# Refining a minibinder against 5-carboxymethyl-2-hydroxymuconate isomerase

The target, 5-carboxymethyl-2-hydroxymuconate isomerase from Pseudomonadaceae: MPHIAIDYTANLAGDLQPLGLPRKLHEAALALGVFPLNGLRTFARAIDHYHVGADTCDEAFIQIQVRIAPGRPEELRQRIVDTLFATAEQALATLIDKRPVGLQLEITEFDRRLTRMAGSLPTA

The starting minibinder, 93 residues long: NPFLELLEGLSAEERYEALMAKMEELLNQAKEANAAGDEEAREKAFDQFFFYMDYFYFEYYRHGYADYPFFDFFDRADDEIEKIDREARKKNQ

Modelled complex:
């Protein structure tokens, strides 16, 4: 069950929204064929209080954290990270060309024994 | 997906058992493909294993069955997958 969390500096809010980054990452994760649709959750948050580098050129940053279940072999983890990063890079290409913006994506794994789940979301 | 459609008609315990059996089958397919040097078949079996793993998680966490061998299964599966992964990397050198 992957969770994709997108944190971005608030100076990007107007430029980022029309690019549809959360939907594009959500669809790319589904297209990998290793995650069921009802396990995908994608979140985006504007960060109001931030510092990026020297703070001299209205610098901005987009941080993407992808939490997945443990146990996948290295080749599959690399395919997941490469696909999602390429998707983000492509979606943000005009923004990155237009202004000083950093982009970083990483994958982390949750602990099976320290995870709990509940709720009424569909499983199929 | 015919397998997921099959699950819809089962009880929660039956779905849990069917998912575990499916994942065991896919792990064995990955082992056989790896031994044969068939990288594509191994990757396909792993992709399917991890796809069904999320449904398996839902059945376990949603129902909280104390007697299900959930953690013992994954302790073994993780070791076997890591071994297959190491062997595949050596063959590609």

The binder's third and fourth helices lay across a site made largely of loops. There the target offered nonpolar surface at Val34, Pro36, Pro73 and Met117, alongside positively charged Arg72, Arg79, Arg112 and Arg113.

All structures and binding outcomes here were computed, and none was measured. Each variant was built on the best design so far, the incumbent, and its changes were carried forward only if it did better.

## Variant 1

With isoleucine in place of Phe50, predicted binding got far worse. The phenylalanine had rested against the target's Gly71, Arg72, Pro73 and Leu76, whereas the variant could not be placed reliably. A branched side chain may have fitted this loop poorly.

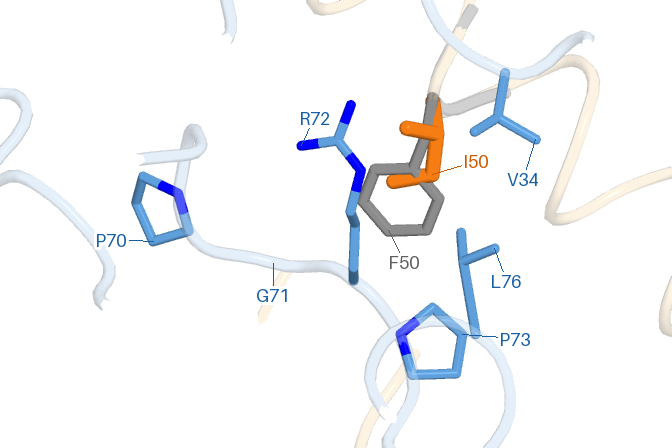
Isoleucine (orange) in place of Phe50 (gray), with target residues including Gly71, Arg72 and Pro73 in blue. Dashes in these pictures mark polar contacts in a single prediction; the text goes by what most predictions agree on, which may be fewer bonds.

## Variant 2

Tyrosine in place of Phe50 left predicted affinity greatly diminished. It kept the same neighbours and hydrogen-bonded to the target's Gly71 backbone and Arg72, but binder Asp54 lost its hydrogen bond to target Met1. Accommodating the hydroxyl may have cost more elsewhere than it gained locally.

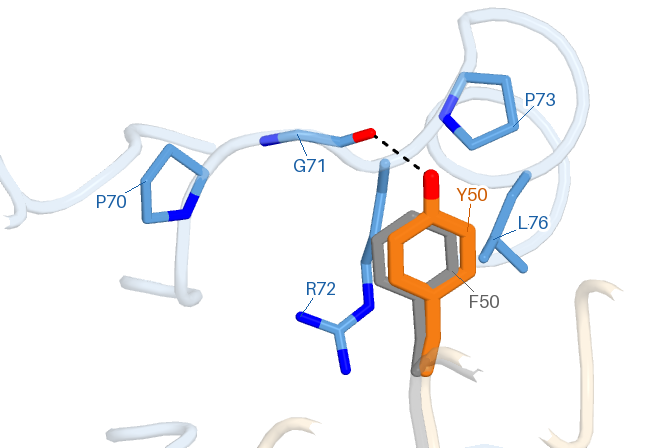
Tyrosine in place of Phe50, with target Gly71, Arg72 and Pro73.

## Variant 3

Modelled with tryptophan in place of Phe50, the binder seemed much weaker. The larger ring additionally reached target Val34, while binder Glu43 and Phe46 lost contact with target Glu75 and Pro73, respectively. The extra bulk perhaps disturbed the seating of the helix.

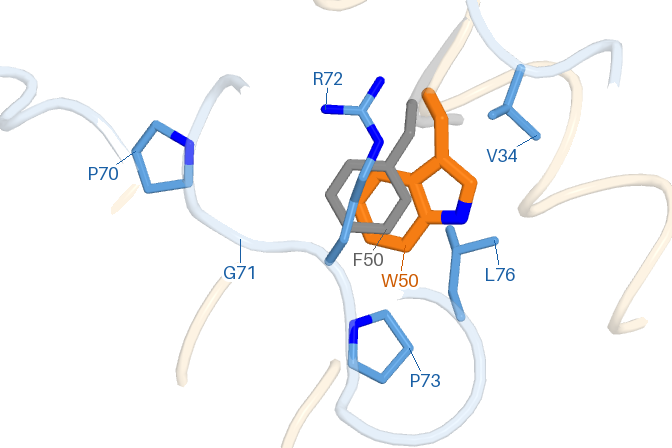
Tryptophan in place of Phe50, with target Val34, Arg72 and Pro73.

## Variant 4

Putting valine in place of Phe50 and phenylalanine in place of Tyr61 loosened the predicted grip. Valine gained target Val34 but lost Gly71 and Pro73, while removing the tyrosine hydroxyl cost a hydrogen bond to the target's Arg112 backbone. Either change could have been responsible.

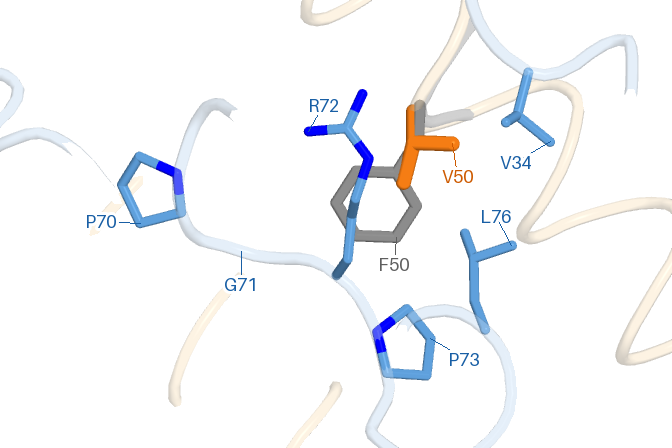
Valine in place of Phe50, with target Val34, Arg72 and Leu76.

## Variant 5

The variant with aspartate in place of Phe50 and phenylalanine in place of Tyr55 was predicted to engage far less strongly than the incumbent. Tyr55 had touched the target's Pro36, Thr123 and Ala124. No dependable arrangement emerged to show what either replacement did.

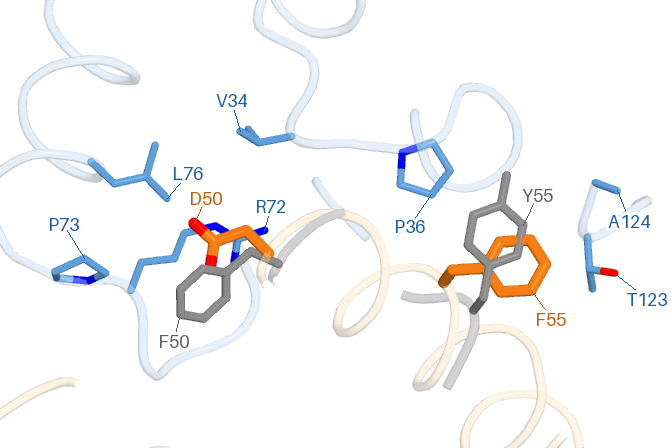
Aspartate in place of Phe50 and phenylalanine in place of Tyr55, overlaid on the earlier pose, with target Pro36, Pro73 and Thr123.

## Variant 6

With isoleucine in place of Phe46 and serine in place of Asp54, computed binding got much worse. Phe46 had leaned on target Pro73, and Asp54 had hydrogen-bonded to the target's Met1 backbone. The new complex was too uncertain to explain the decline.

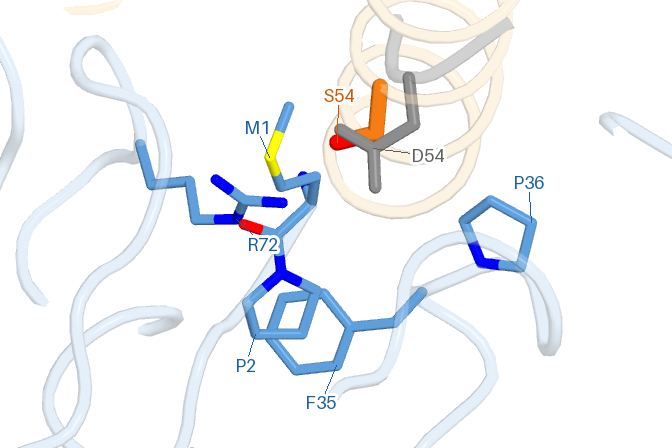
Serine in place of Asp54, overlaid on the earlier pose, with target Met1, Pro36 and Arg72.

## Variant 7

Glutamine in place of Glu43 and glutamate in place of Met53 improved predicted affinity over the incumbent. Glutamine still touched target Glu75, without setting two negative charges side by side. Glu53 traded contact with target Ala69 for a salt bridge to Arg112, and binder Asp54 gained one to target Arg72. Better charge matching probably helped, though neither change was isolated. Both were carried forward.

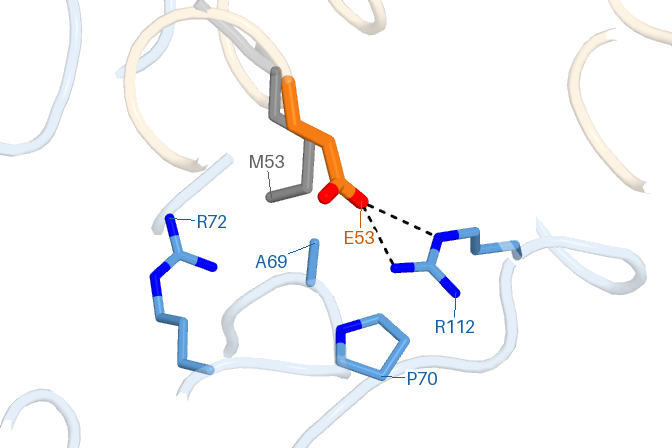
Glutamate in place of Met53, with target Ala69, Arg72 and Arg112.

## Variant 8

Modelled with phenylalanine in place of Tyr57 and tyrosine in place of Phe71, the binder seemed about as strong as before. Position 57 lost its hydrogen bond to target Arg112 and its packing against Met1, Ala69 and Phe110, while position 71 kept its partners. The contacts did not explain why those losses were tolerated.

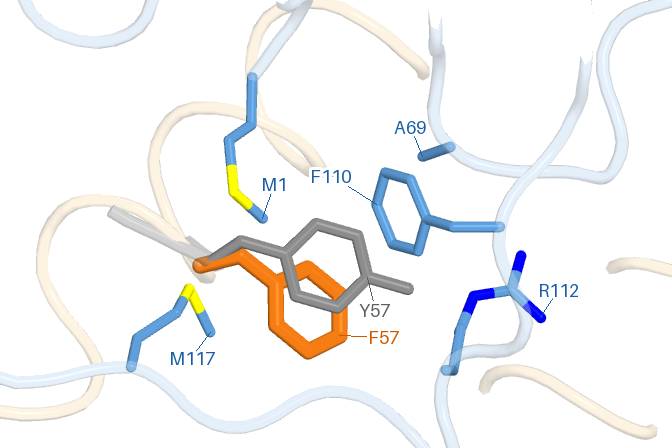
Phenylalanine in place of Tyr57, with target Phe110, Arg112 and Met117.

## Variant 9

Introducing isoleucine in place of Phe46 and glutamine in place of Asp54 greatly loosened the predicted grip. Isoleucine still met target Pro73, but neutral glutamine lost the hydrogen bond to target Met1 and the salt bridge to Arg72. That pointed toward position 54 without clearing position 46.

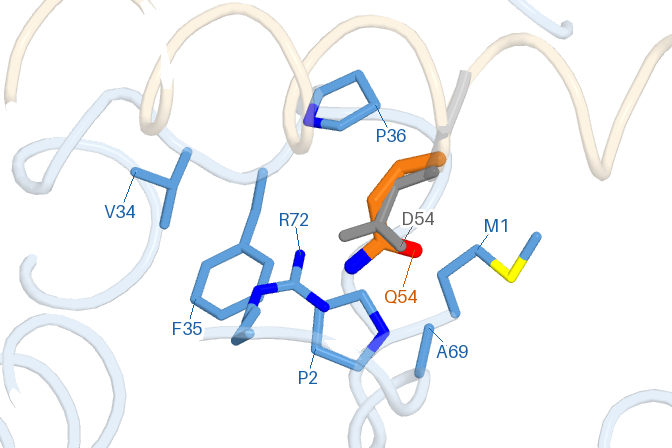
Glutamine in place of Asp54, with target Met1, Pro36 and Arg72.

## Variant 10

The variant with lysine in place of Asp75 was predicted to engage about as strongly as the incumbent. The salt bridge to target Arg113 disappeared and lysine found no lasting partner, while binder Arg89 gained contact with target Glu74. The bridge apparently contributed little, or its loss was offset.

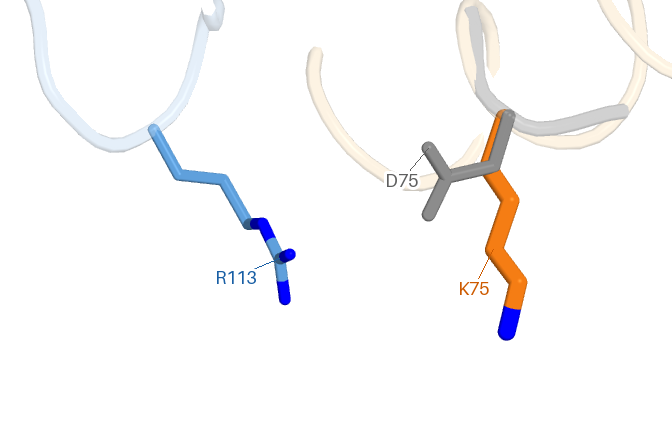
Lysine in place of Asp75, with target Arg113.

## Variant 11

With glutamine in place of Phe50 and methionine in place of Asp54, predicted binding fell sharply. The changes removed both a ring and a negative charge that had met target Arg72. No trustworthy placement resulted, and their effects could not be separated.

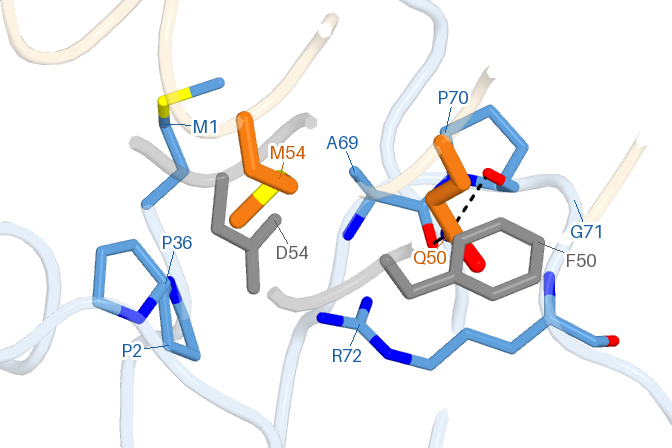
Glutamine in place of Phe50 and methionine in place of Asp54, with target Met1, Pro36 and Arg72.

## Variant 12

Tyrosine in place of Asp47 and aspartate in place of Phe50 left computed affinity far below the incumbent's. Asp47 had formed a salt bridge with target Arg79, which neutral tyrosine could not reproduce. The variant's placement was too doubtful to reveal new contacts.

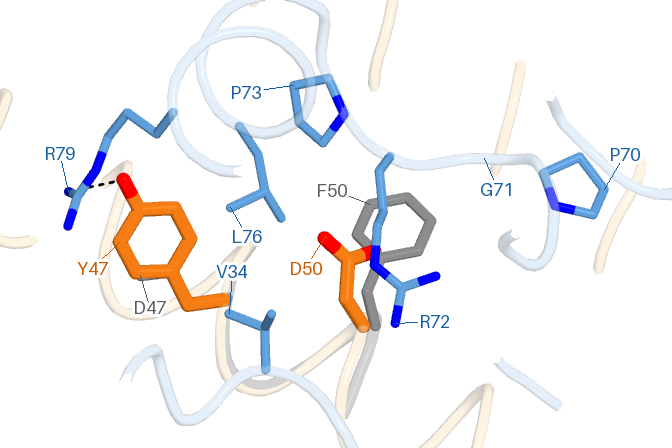
Tyrosine in place of Asp47 and aspartate in place of Phe50, with target Val34, Pro73 and Arg79.

## Variant 13

Modelled with only aspartate in place of Phe50, the binder seemed far weaker. It again lacked a reliable placement, perhaps because burying a charge beside target Pro73 and Leu76 was costly. This change alone could have accounted for variants 5 and 12.

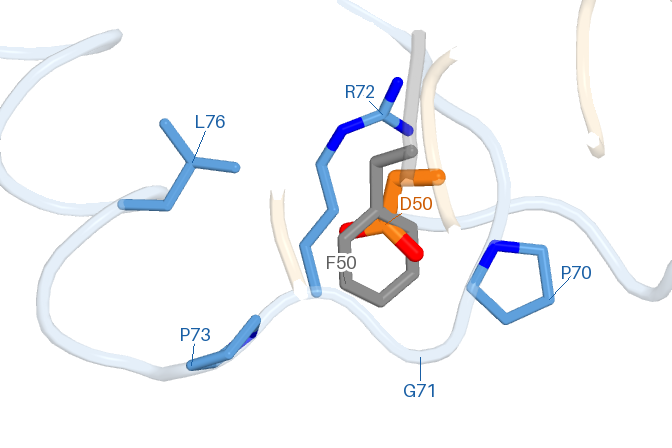
Aspartate in place of Phe50, with target Arg72, Pro73 and Leu76.

## Variant 14

Putting methionine in place of Phe58 improved the predicted grip. The ring had touched the target's Asn38, Arg41, Leu121, Pro122 and Thr123. Methionine kept Asn38 and Thr123 and exchanged the others for Met1, Pro36 and Gly39, suggesting that a flexible nonpolar chain settled better here than a rigid ring. This variant became the incumbent.

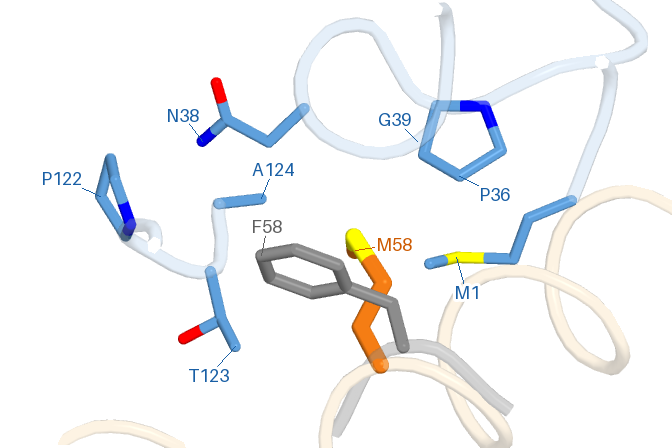
Methionine in place of Phe58, with target Met1, Pro36, Asn38 and Gly39.

## Variant 15

The variant with methionine in place of Tyr60 and glutamate in place of Tyr61 was predicted to engage more strongly than the incumbent. Position 60, previously without a steady partner, only grazed target Met117. Position 61 gave up a hydrogen bond to the target's Arg112 backbone for a salt bridge to Arg41, contact with Ala118 and a hydrogen bond between its own backbone and that of Gly119. Binder Arg62 also reached target Ser120 and Thr123. Glutamate looked the likelier contributor but was never tested alone. Both changes were kept.

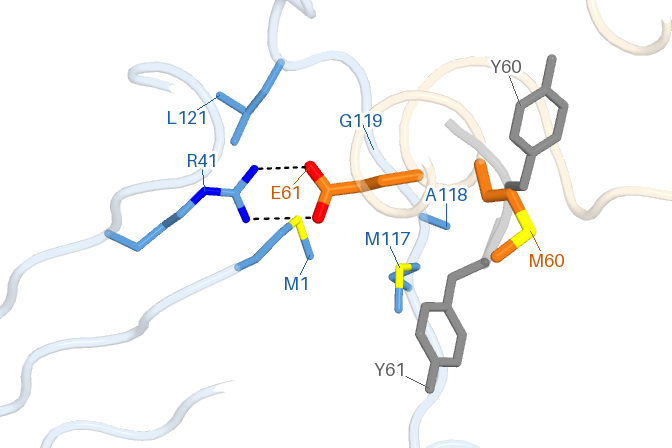
Methionine in place of Tyr60 and glutamate in place of Tyr61, the old binder overlaid on the new pose, with target Arg41, Met117 and Gly119.

## Variant 16

With methionine in place of Asp54 and tyrosine in place of Arg89, predicted binding got worse. Methionine still lay against target Met1 and Pro36 but lost the Met1 hydrogen bond and the Arg72 salt bridge. Position 89 lost contact with target Glu74. Packing may not have made up for aspartate's polar interactions, though either change could have hurt.

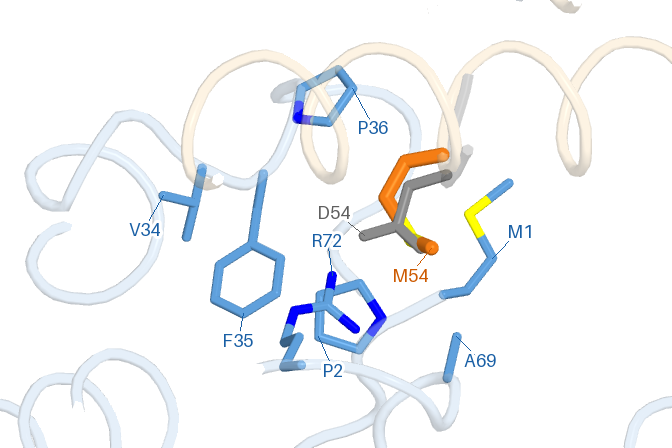
Methionine in place of Asp54, with target Met1, Pro36 and Arg72.

## Variant 17

Threonine in place of Asp78 roughly retained the incumbent's predicted affinity. A salt bridge to target Arg112 became a hydrogen bond, so a neutral polar partner apparently sufficed.

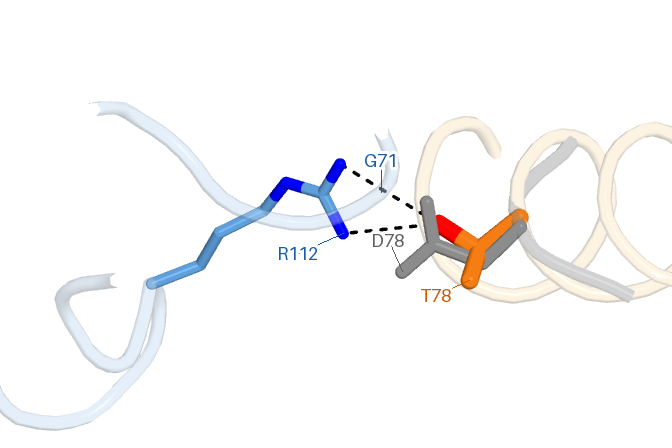
Threonine in place of Asp78, with target Gly71 and Arg112.

## Variant 18

Modelled with alanine in place of Phe50 and lysine in place of Arg62, the binder seemed little different in strength. Alanine lost target Gly71 and Pro73 but still touched Arg72, adding a backbone hydrogen bond to it. Lysine kept target Thr123 and lost Ser120. Elsewhere, binder Phe51 gained a backbone hydrogen bond to target Val34, and binder Glu53 a salt bridge to target Arg72. These gains, or the changes adopted earlier, may have made the ring dispensable.

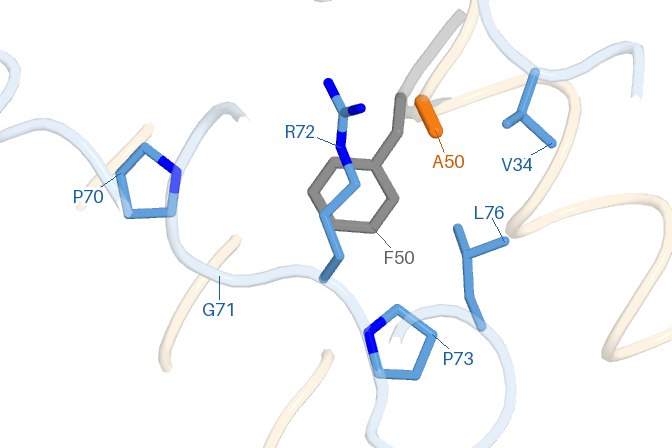
Alanine in place of Phe50, with target Val34, Arg72 and Pro73.

## What the predictions favor

The best design was variant 15, predicted to bind far better than the start. It carried Gln43, Glu53, Met58, Met60 and Glu61.

Its sequence: NPFLELLEGLSAEERYEALMAKMEELLNQAKEANAAGDEEARQKAFDQFFFYEDYFYMEMERHGYADYPFFDFFDRADDEIEKIDREARKKNQ

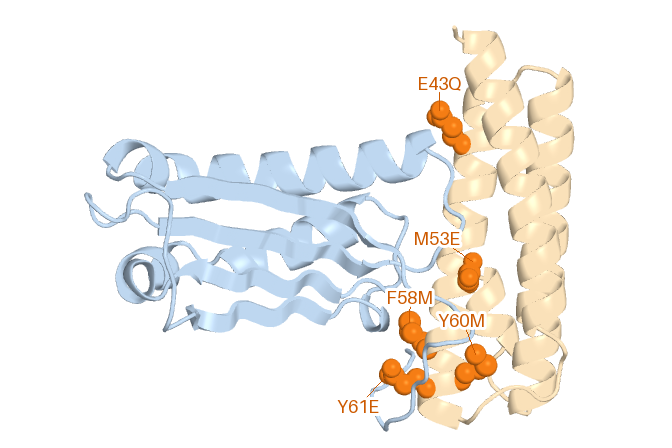
The final complex, with the target pale blue, the binder pale orange and side chains that differ from the start as orange spheres.

The predictions favored a third helix that combined nonpolar packing with acids facing the target's arginines. Binder Asp47, Glu53, Asp54 and Glu61 paired with target Arg79, Arg112, Arg72 and Arg41, respectively. Binder Phe46 and Phe50 covered target Pro73, while binder Phe51, Tyr55 and flexible Met58 gathered around target Pro36. Methionine at 58 was the only improvement isolated as a single change. The fourth helix's acids at 75 and 78 were each replaceable.

At binder position 50, the predictions argued against isoleucine, larger rings and aspartate, although alanine was tolerated in a later, paired change. They also favored keeping Asp54, since every variant lacking it fared worse, albeit always with a second change. Finally, they suggested avoiding an acid opposite target Glu75, where the best design placed neutral glutamine at position 43.